Engineer: How does a small binder grip a site where greasy side chains lie beside charged arginines? The target is an SRPBCC family protein, and ours is an 83-residue helical minibinder.

Target: MPTRWYPVEAADDSLLTTASLYLTRSVDVPHPAEETWAALTDDSGPAHWTKGVKRLTWTSPRPFGVGTTREVETAGGFVLRERFYRWDEGHRKTFTVVASTRNLFRHLVEDYVVESTPDGSRLTWQWAGELNHPWSYLKPVLKRLVLEPTARSHIDGLPAHMAAKR

Starting binder: DESSSSSSEEEADRLLFEIFRLLIQLVEKFESSSSSSSSEDAYDKVRSIFFRLVQVLSTEAFSGNGISQLKELLQELRELLQR

A model of the two together, with the target as the first chain:
Amino acid sequence: MPTRWYPVEAADDSLLTTASLYLTRSVDVPHPAEETWAALTDDSGPAHWTKGVKRLTWTSPRPFGVGTTREVETAGGFVLRERFYRWDEGHRKTFTVVASTRNLFRHLVEDYVVESTPDGSRLTWQWAGELNHPWSYLKPVLKRLVLEPTARSHIDGLPAHMAAKR
Amino acid sequence: DESSSSSSEEEADRLLFEIFRLLIQLVEKFESSSSSSSSEDAYDKVRSIFFRLVQVLSTEAFSGNGISQLKELLQELRELLQR
Repeated sequence: MPTRWYPVEAADDSLLTTASLYLTRSVDVPHPAEETWAALTDDSGPAHWTKGVKRLTWTSPRPFGVGTTREVETAGGFVLRERFYRWDEGHRKTFTVVASTRNLFRHLVEDYVVESTPDGSRLTWQWAGELNHPWSYLKPVLKRLVLEPTARSHIDGLPAHMAAKR
Repeated sequence: DESSSSSSEEEADRLLFEIFRLLIQLVEKFESSSSSSSSEDAYDKVRSIFFRLVQVLSTEAFSGNGISQLKELLQELRELLQR
């Protein structure tokens, strides 16, 4: 069967404060901010440590920046097309989802901030979304079954992954 | 109320309503439970059912195949709620 793509409306920073479905998580990383950023922007890094990501493909050439695109296949079997609208090299990147193989999301934005700390660095992640009807009735289900496990494997798993590479 | 084609859409709506209700009920059960062992197997099954439901509703929600798949998902959810 041919893969069907559904448009997802591009969103912006206003979603981070207005979204009805929102999650944020921070983790301290015992490595310099530069190493944390390299792990986040590696060709296949997230796919190696995040159980929620089956495959990740950058669909723009390097160097990355605003307008960079990426495709992520989730462990749930659906694919997201992402477009970055903020790219502060070494410090912050933010994307909006623009298409998906499932008609689940109306809007989806993710934001990643890396800060230096005295003992290494800190990664802060924000996930903001709106669901299409009728999925909007199942926000707590999506949050409990998908988002929280993904955050744990993605955000909390990064320090362990970086340590193992030593 | 009595039309067969209208009855098909009504059946799909009833199945979907019950599936949503049971999904919410199971998630609430997981949140109130601190158990870990065999609960993880049930959790994975509920997550699989959720993604399969998204697939059905994204493609052919109210076709004959769609209704058959909704009935299967509902039966699986009912079995999970037994224990």

Analyst: It must cover nonpolar surface while leaving the charges with water or a polar partner. Every structure and outcome here is computed, with no measurement behind it. Edited positions are always the binder's, and the residues they touch are the target's.

Engineer: What about isoleucine 24 to valine with valine 54 to tyrosine?

Analyst: Ile24 touches Leu138, and Val54 rests against Arg102 and Trp135. Predicted affinity decreases, and the mutant has no reliable placement. Tyrosine may crowd its neighbors, or valine may fall short of Leu138.

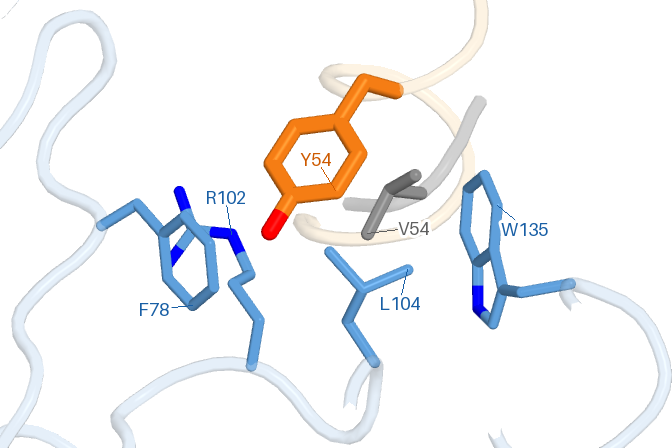
Valine 54 to tyrosine near target Phe78, Arg102, Leu104 and Trp135, with the old side chain gray, the new orange and the target blue. In every panel, a dashed line is a polar contact in that particular model; the discussion ignores those that don't recur across predictions.

Engineer: Valine 27 to leucine with glutamine 55 to histidine?

Analyst: Val27 meets Val141 and Arg144, while Gln55 hydrogen-bonds to Arg102. The pair is expected to reduce affinity. Its geometry is uncertain, so crowding or a lost hydrogen bond are only possibilities.

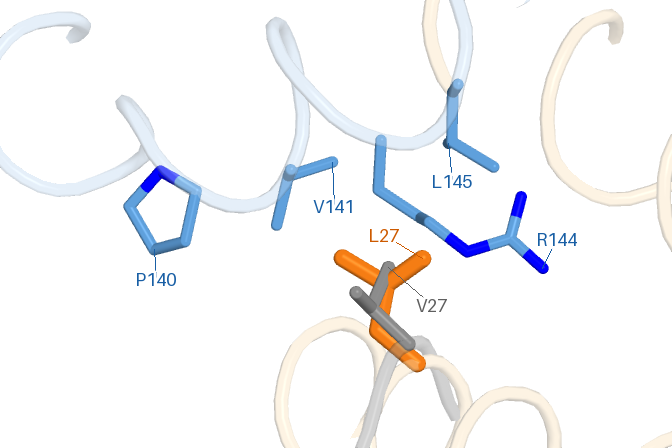
Valine 27 to leucine, overlaid on the earlier pose, near target Pro140, Val141, Arg144 and Leu145.

Engineer: Valine 54 to isoleucine?

Analyst: Valine's partners are again Arg102 and Trp135. Predicted affinity is about unchanged, so the start remains the working design. Isoleucine keeps both partners, while binder Phe50 loses target Leu138. The extra carbon apparently adds little here.

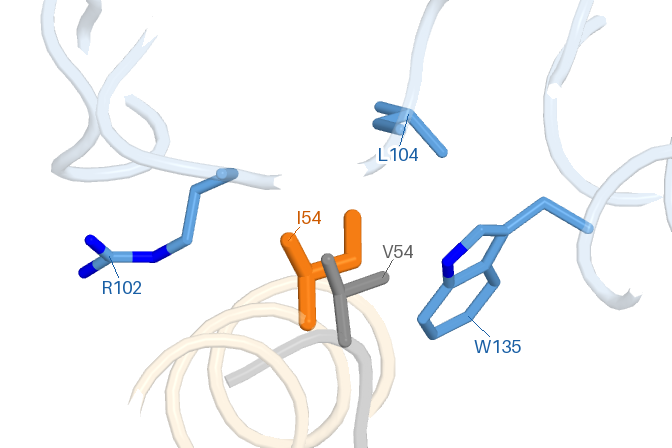
Valine 54 to isoleucine near target Arg102, Leu104 and Trp135.

Engineer: Phenylalanine 20 to leucine?

Analyst: This ring on the binder's first helix spans Pro134, Trp135, Tyr137 and Leu138. The edit is predicted to diminish binding. No dependable pose emerges, but leucine probably covers that broad patch less well.

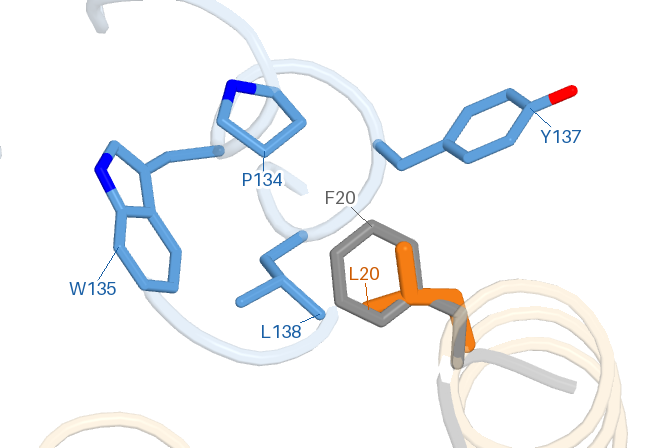
Phenylalanine 20 to leucine near target Pro134, Trp135, Tyr137 and Leu138.

Engineer: Arginine 47 to phenylalanine?

Analyst: Arg47, on the second helix, lies against Leu145. Predicted affinity decreases, with the new contacts unresolved. A rigid ring may fit poorly where arginine can bend and keep its tip in water.

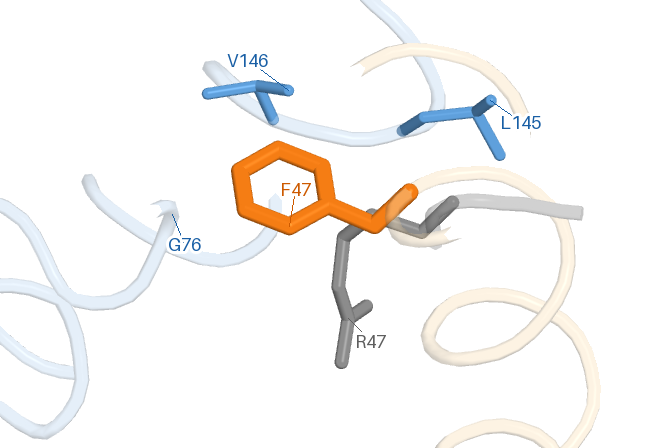
Arginine 47 to phenylalanine, overlaid on the earlier pose, near target Gly76, Leu145 and Val146.

Engineer: Leucine 23 to tryptophan with phenylalanine 30 to tyrosine?

Analyst: Leu23 contacts Leu138, and Phe30 grazes Arg144. Together the edits are expected to reduce affinity. The arrangement is unclear, though tryptophan's bulk or tyrosine's hydroxyl could be hard to accommodate.

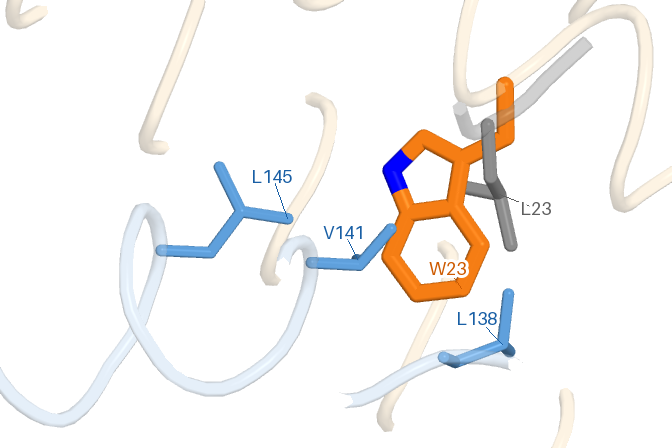
Leucine 23 to tryptophan, overlaid on the earlier pose, near target Leu138, Val141 and Leu145.

Engineer: Leucine 57 to tyrosine?

Analyst: Leu57, on the second helix, leans on Trp135. Predicted affinity increases, and this mutant becomes the working design. Tyr57 reaches Pro134 as well as Trp135, which plausibly helps because aromatic faces sit well against proline.

Elsewhere, binder Asp44 gains a salt bridge to target Lys51. Binder Ile24 and Arg47 lose their packing against target Leu138 and Leu145, respectively, and binder Tyr43 loses its hydrogen bond to the backbone of target Arg144.

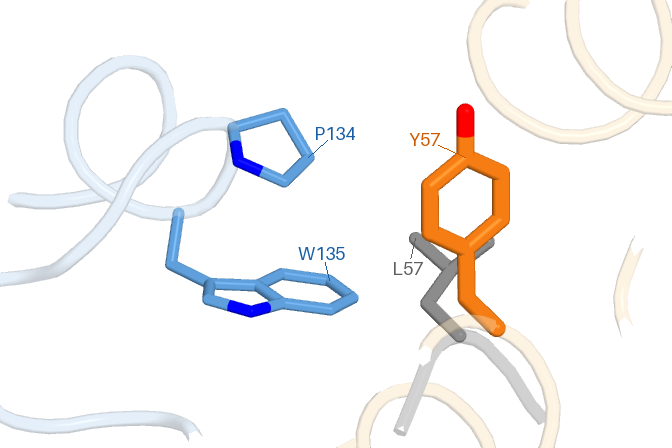
Leucine 57 to tyrosine near target Pro134 and Trp135.

Engineer: Leucine 23 to lysine with tyrosine 43 to glutamine?

Analyst: Leu23 now only brushes Leu138, Val141 and Leu145. Tyr43 hydrogen-bonds to Arg144 and contacts Leu145 and Pro149. Predicted affinity decreases sharply, leaving no trustworthy pose. A charge facing nonpolar residues may be costly, but the two effects cannot be separated.

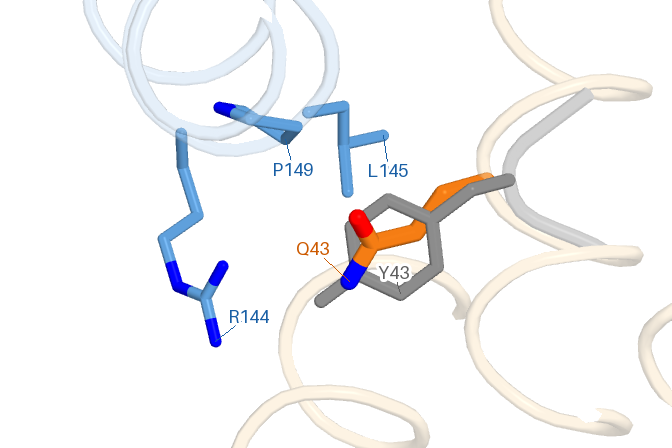
Tyrosine 43 to glutamine, overlaid on the earlier pose, near target Arg144, Leu145 and Pro149.

Engineer: Phenylalanine 20 to valine with leucine 53 to isoleucine?

Analyst: Phe20 still covers the patch around Trp135, a residue Leu53 also touches. These edits are predicted to diminish binding, and the placement is uncertain. Losing the ring could matter, as could putting two beta-branched residues into helices, which they tend to destabilize.

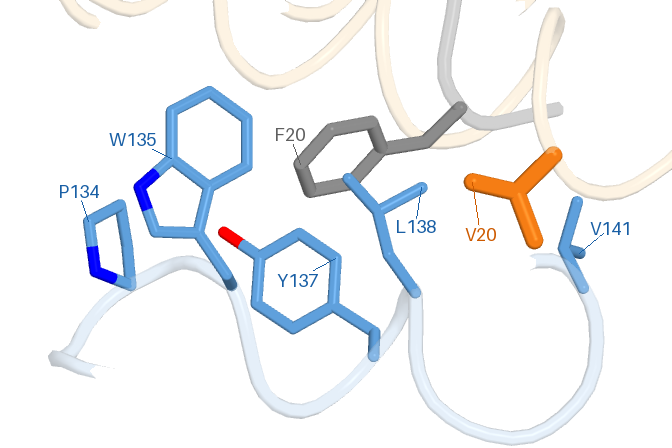
Phenylalanine 20 to valine near target Pro134, Trp135, Tyr137, Leu138 and Val141.

Engineer: Leucine 23 to phenylalanine with leucine 53 to tyrosine?

Analyst: Leu23 skims Leu138, Val141 and Leu145, and Leu53 sits against Trp135. This pair is expected to reduce affinity greatly. Without a reliable structure, I can only suggest that one or both sites lack room for a ring.

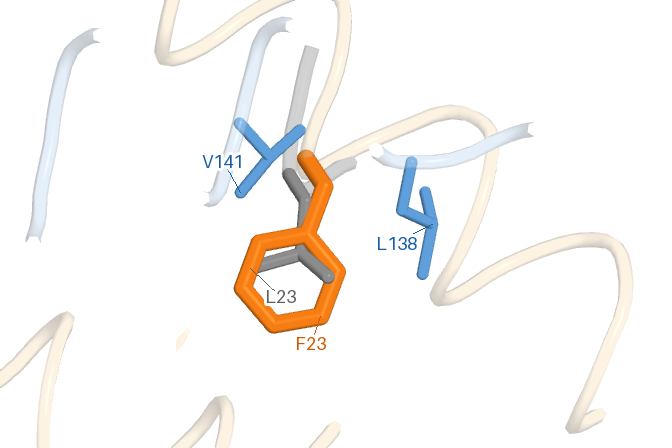
Leucine 23 to phenylalanine near target Leu138 and Val141.

Engineer: Isoleucine 24 to leucine with tyrosine 43 to lysine?

Analyst: Ile24 hardly reaches Val141, while Tyr43 engages Arg144, Leu145 and Pro149. The combination is predicted to boost binding greatly, and both edits join the working design.

Leu24 settles against Leu138 and Pro140, and Lys43 retains only Leu145. Binder Leu23, Val27 and Arg47 gain packing against target Leu138, Pro140 and Leu145, respectively, while binder Asp44 loses its salt bridge. The binder seems to seat better along the target's helical surface, though neither edit can take sole credit.

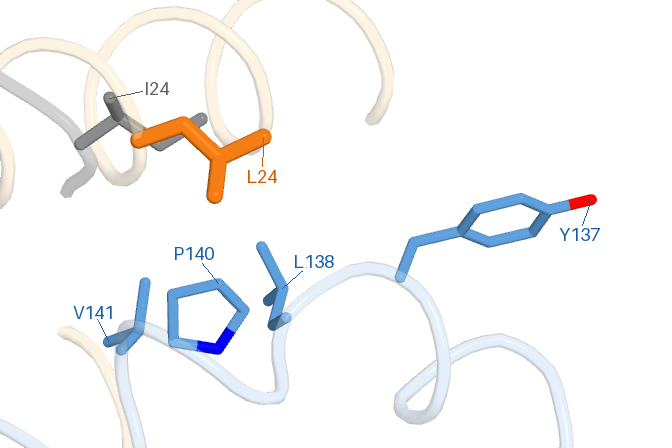
Isoleucine 24 to leucine near target Tyr137, Leu138, Pro140 and Val141.

Engineer: Phenylalanine 50 to tyrosine?

Analyst: Phe50, on the second helix, nestles among Leu138, Val141 and Leu142. Predicted affinity decreases steeply, and no convincing pose remains. The only addition is a hydroxyl, which probably lacks space or a hydrogen-bond partner in this greasy pocket.

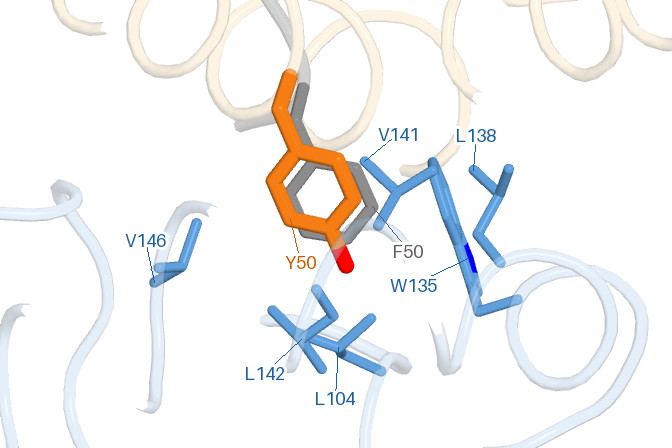
Phenylalanine 50 to tyrosine near target Leu104, Trp135, Leu138, Val141, Leu142 and Val146.

Engineer: Valine 54 to isoleucine with serine 58 to aspartate?

Analyst: Val54 touches Arg102 and Trp135, and the backbone of Ser58 hydrogen-bonds to Tyr6. The pair is expected to enhance affinity, so both are carried forward.

Ile54 adds Leu104. Asp58 lies against Tyr6 and Asn103, hydrogen-bonding to the latter's backbone, while binder Val27 loses target Pro140. A closer fit to the target's loops may explain the gain. Isoleucine alone makes little difference earlier, which points to aspartate or the combination, although the background has changed.

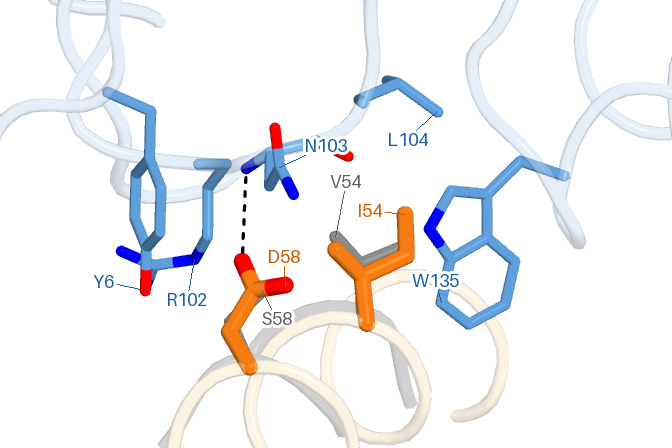
Serine 58 to aspartate and valine 54 to isoleucine near target Tyr6, Arg102, Asn103, Leu104 and Trp135.

Engineer: Leucine 26 to phenylalanine with leucine 70 to tyrosine?

Analyst: Neither leucine, on the first and third helices, consistently touches the target. Predicted affinity holds roughly steady, and the working design stays. Phe26 reaches Leu145, while Tyr70 finds no lasting partner. Binder Leu24 and Phe30 gain target Val141 and Arg144, respectively, but binder Lys43 loses Leu145. The added contacts bring no evident benefit.

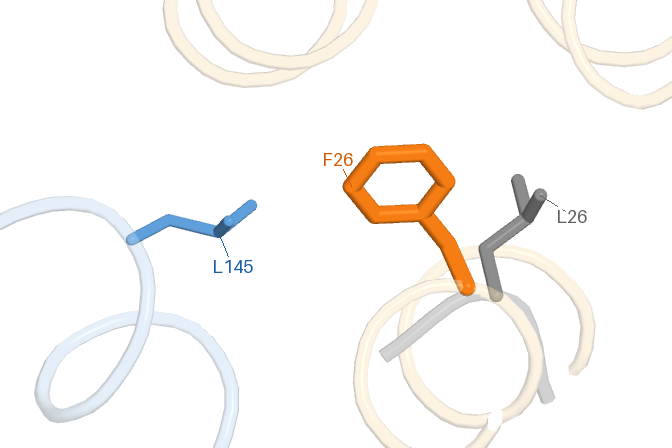
Leucine 26 to phenylalanine near target Leu145.

Engineer: Phenylalanine 20 to alanine with glutamate 31 to lysine?

Analyst: Phe20 covers Pro134, Trp135, Tyr137 and Leu138, and Glu31 forms a salt bridge with Arg144. The edits are predicted to diminish binding. Ala20 keeps only Leu138, and Lys31 scarcely meets Arg144. Lost coverage and the reversed charge could both contribute.

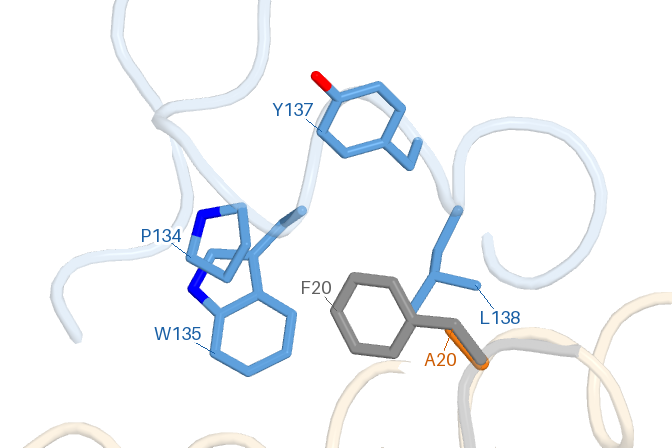
Phenylalanine 20 to alanine near target Pro134, Trp135, Tyr137 and Leu138.

Engineer: Which design comes out best overall?

Analyst: The one carrying Leu24, Lys43, Ile54, Tyr57 and Asp58. Its predicted affinity is far above the start's, and its interface is modelled with confidence.

Final binder: DESSSSSSEEEADRLLFEIFRLLLQLVEKFESSSSSSSSEDAKDKVRSIFFRLIQVYDTEAFSGNGISQLKELLQELRELLQR

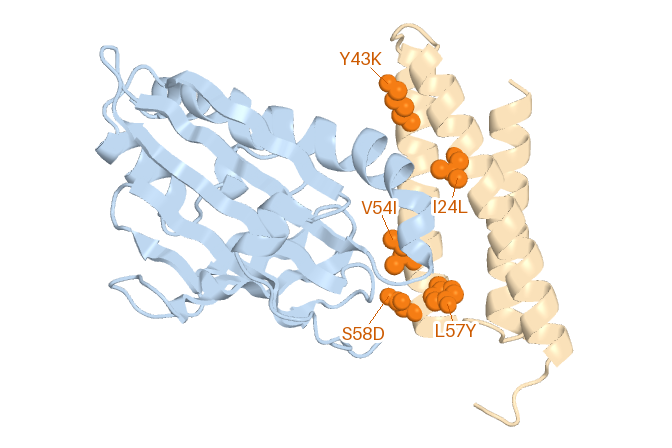
The final complex, with the target pale blue, the binder pale orange and side chains that differ from the start as orange spheres.

Engineer: What does this target want from a binder?

Analyst: The predictions favor a nonpolar face on two helices. Binder Phe50 sits among target Leu138, Val141 and Leu142, while the rings of binder Phe20 and Tyr57 cover target Pro134 and Trp135. Aliphatic side chains at binder positions 23, 24, 27, 53 and 54 fill in around them.

Among the polar residues, binder Lys43 and Arg47 lay flexible chains against target Leu145. Binder Glu31, Gln55 and Asp58 pair with target Arg144, Arg102 and the Asn103 backbone, respectively.

Single edits argue against leucine at binder position 20, phenylalanine at 47 and a hydroxyl on Phe50. Paired edits warn, less certainly, against rings at 23, 53 or 54 and lysine at 23 or 31.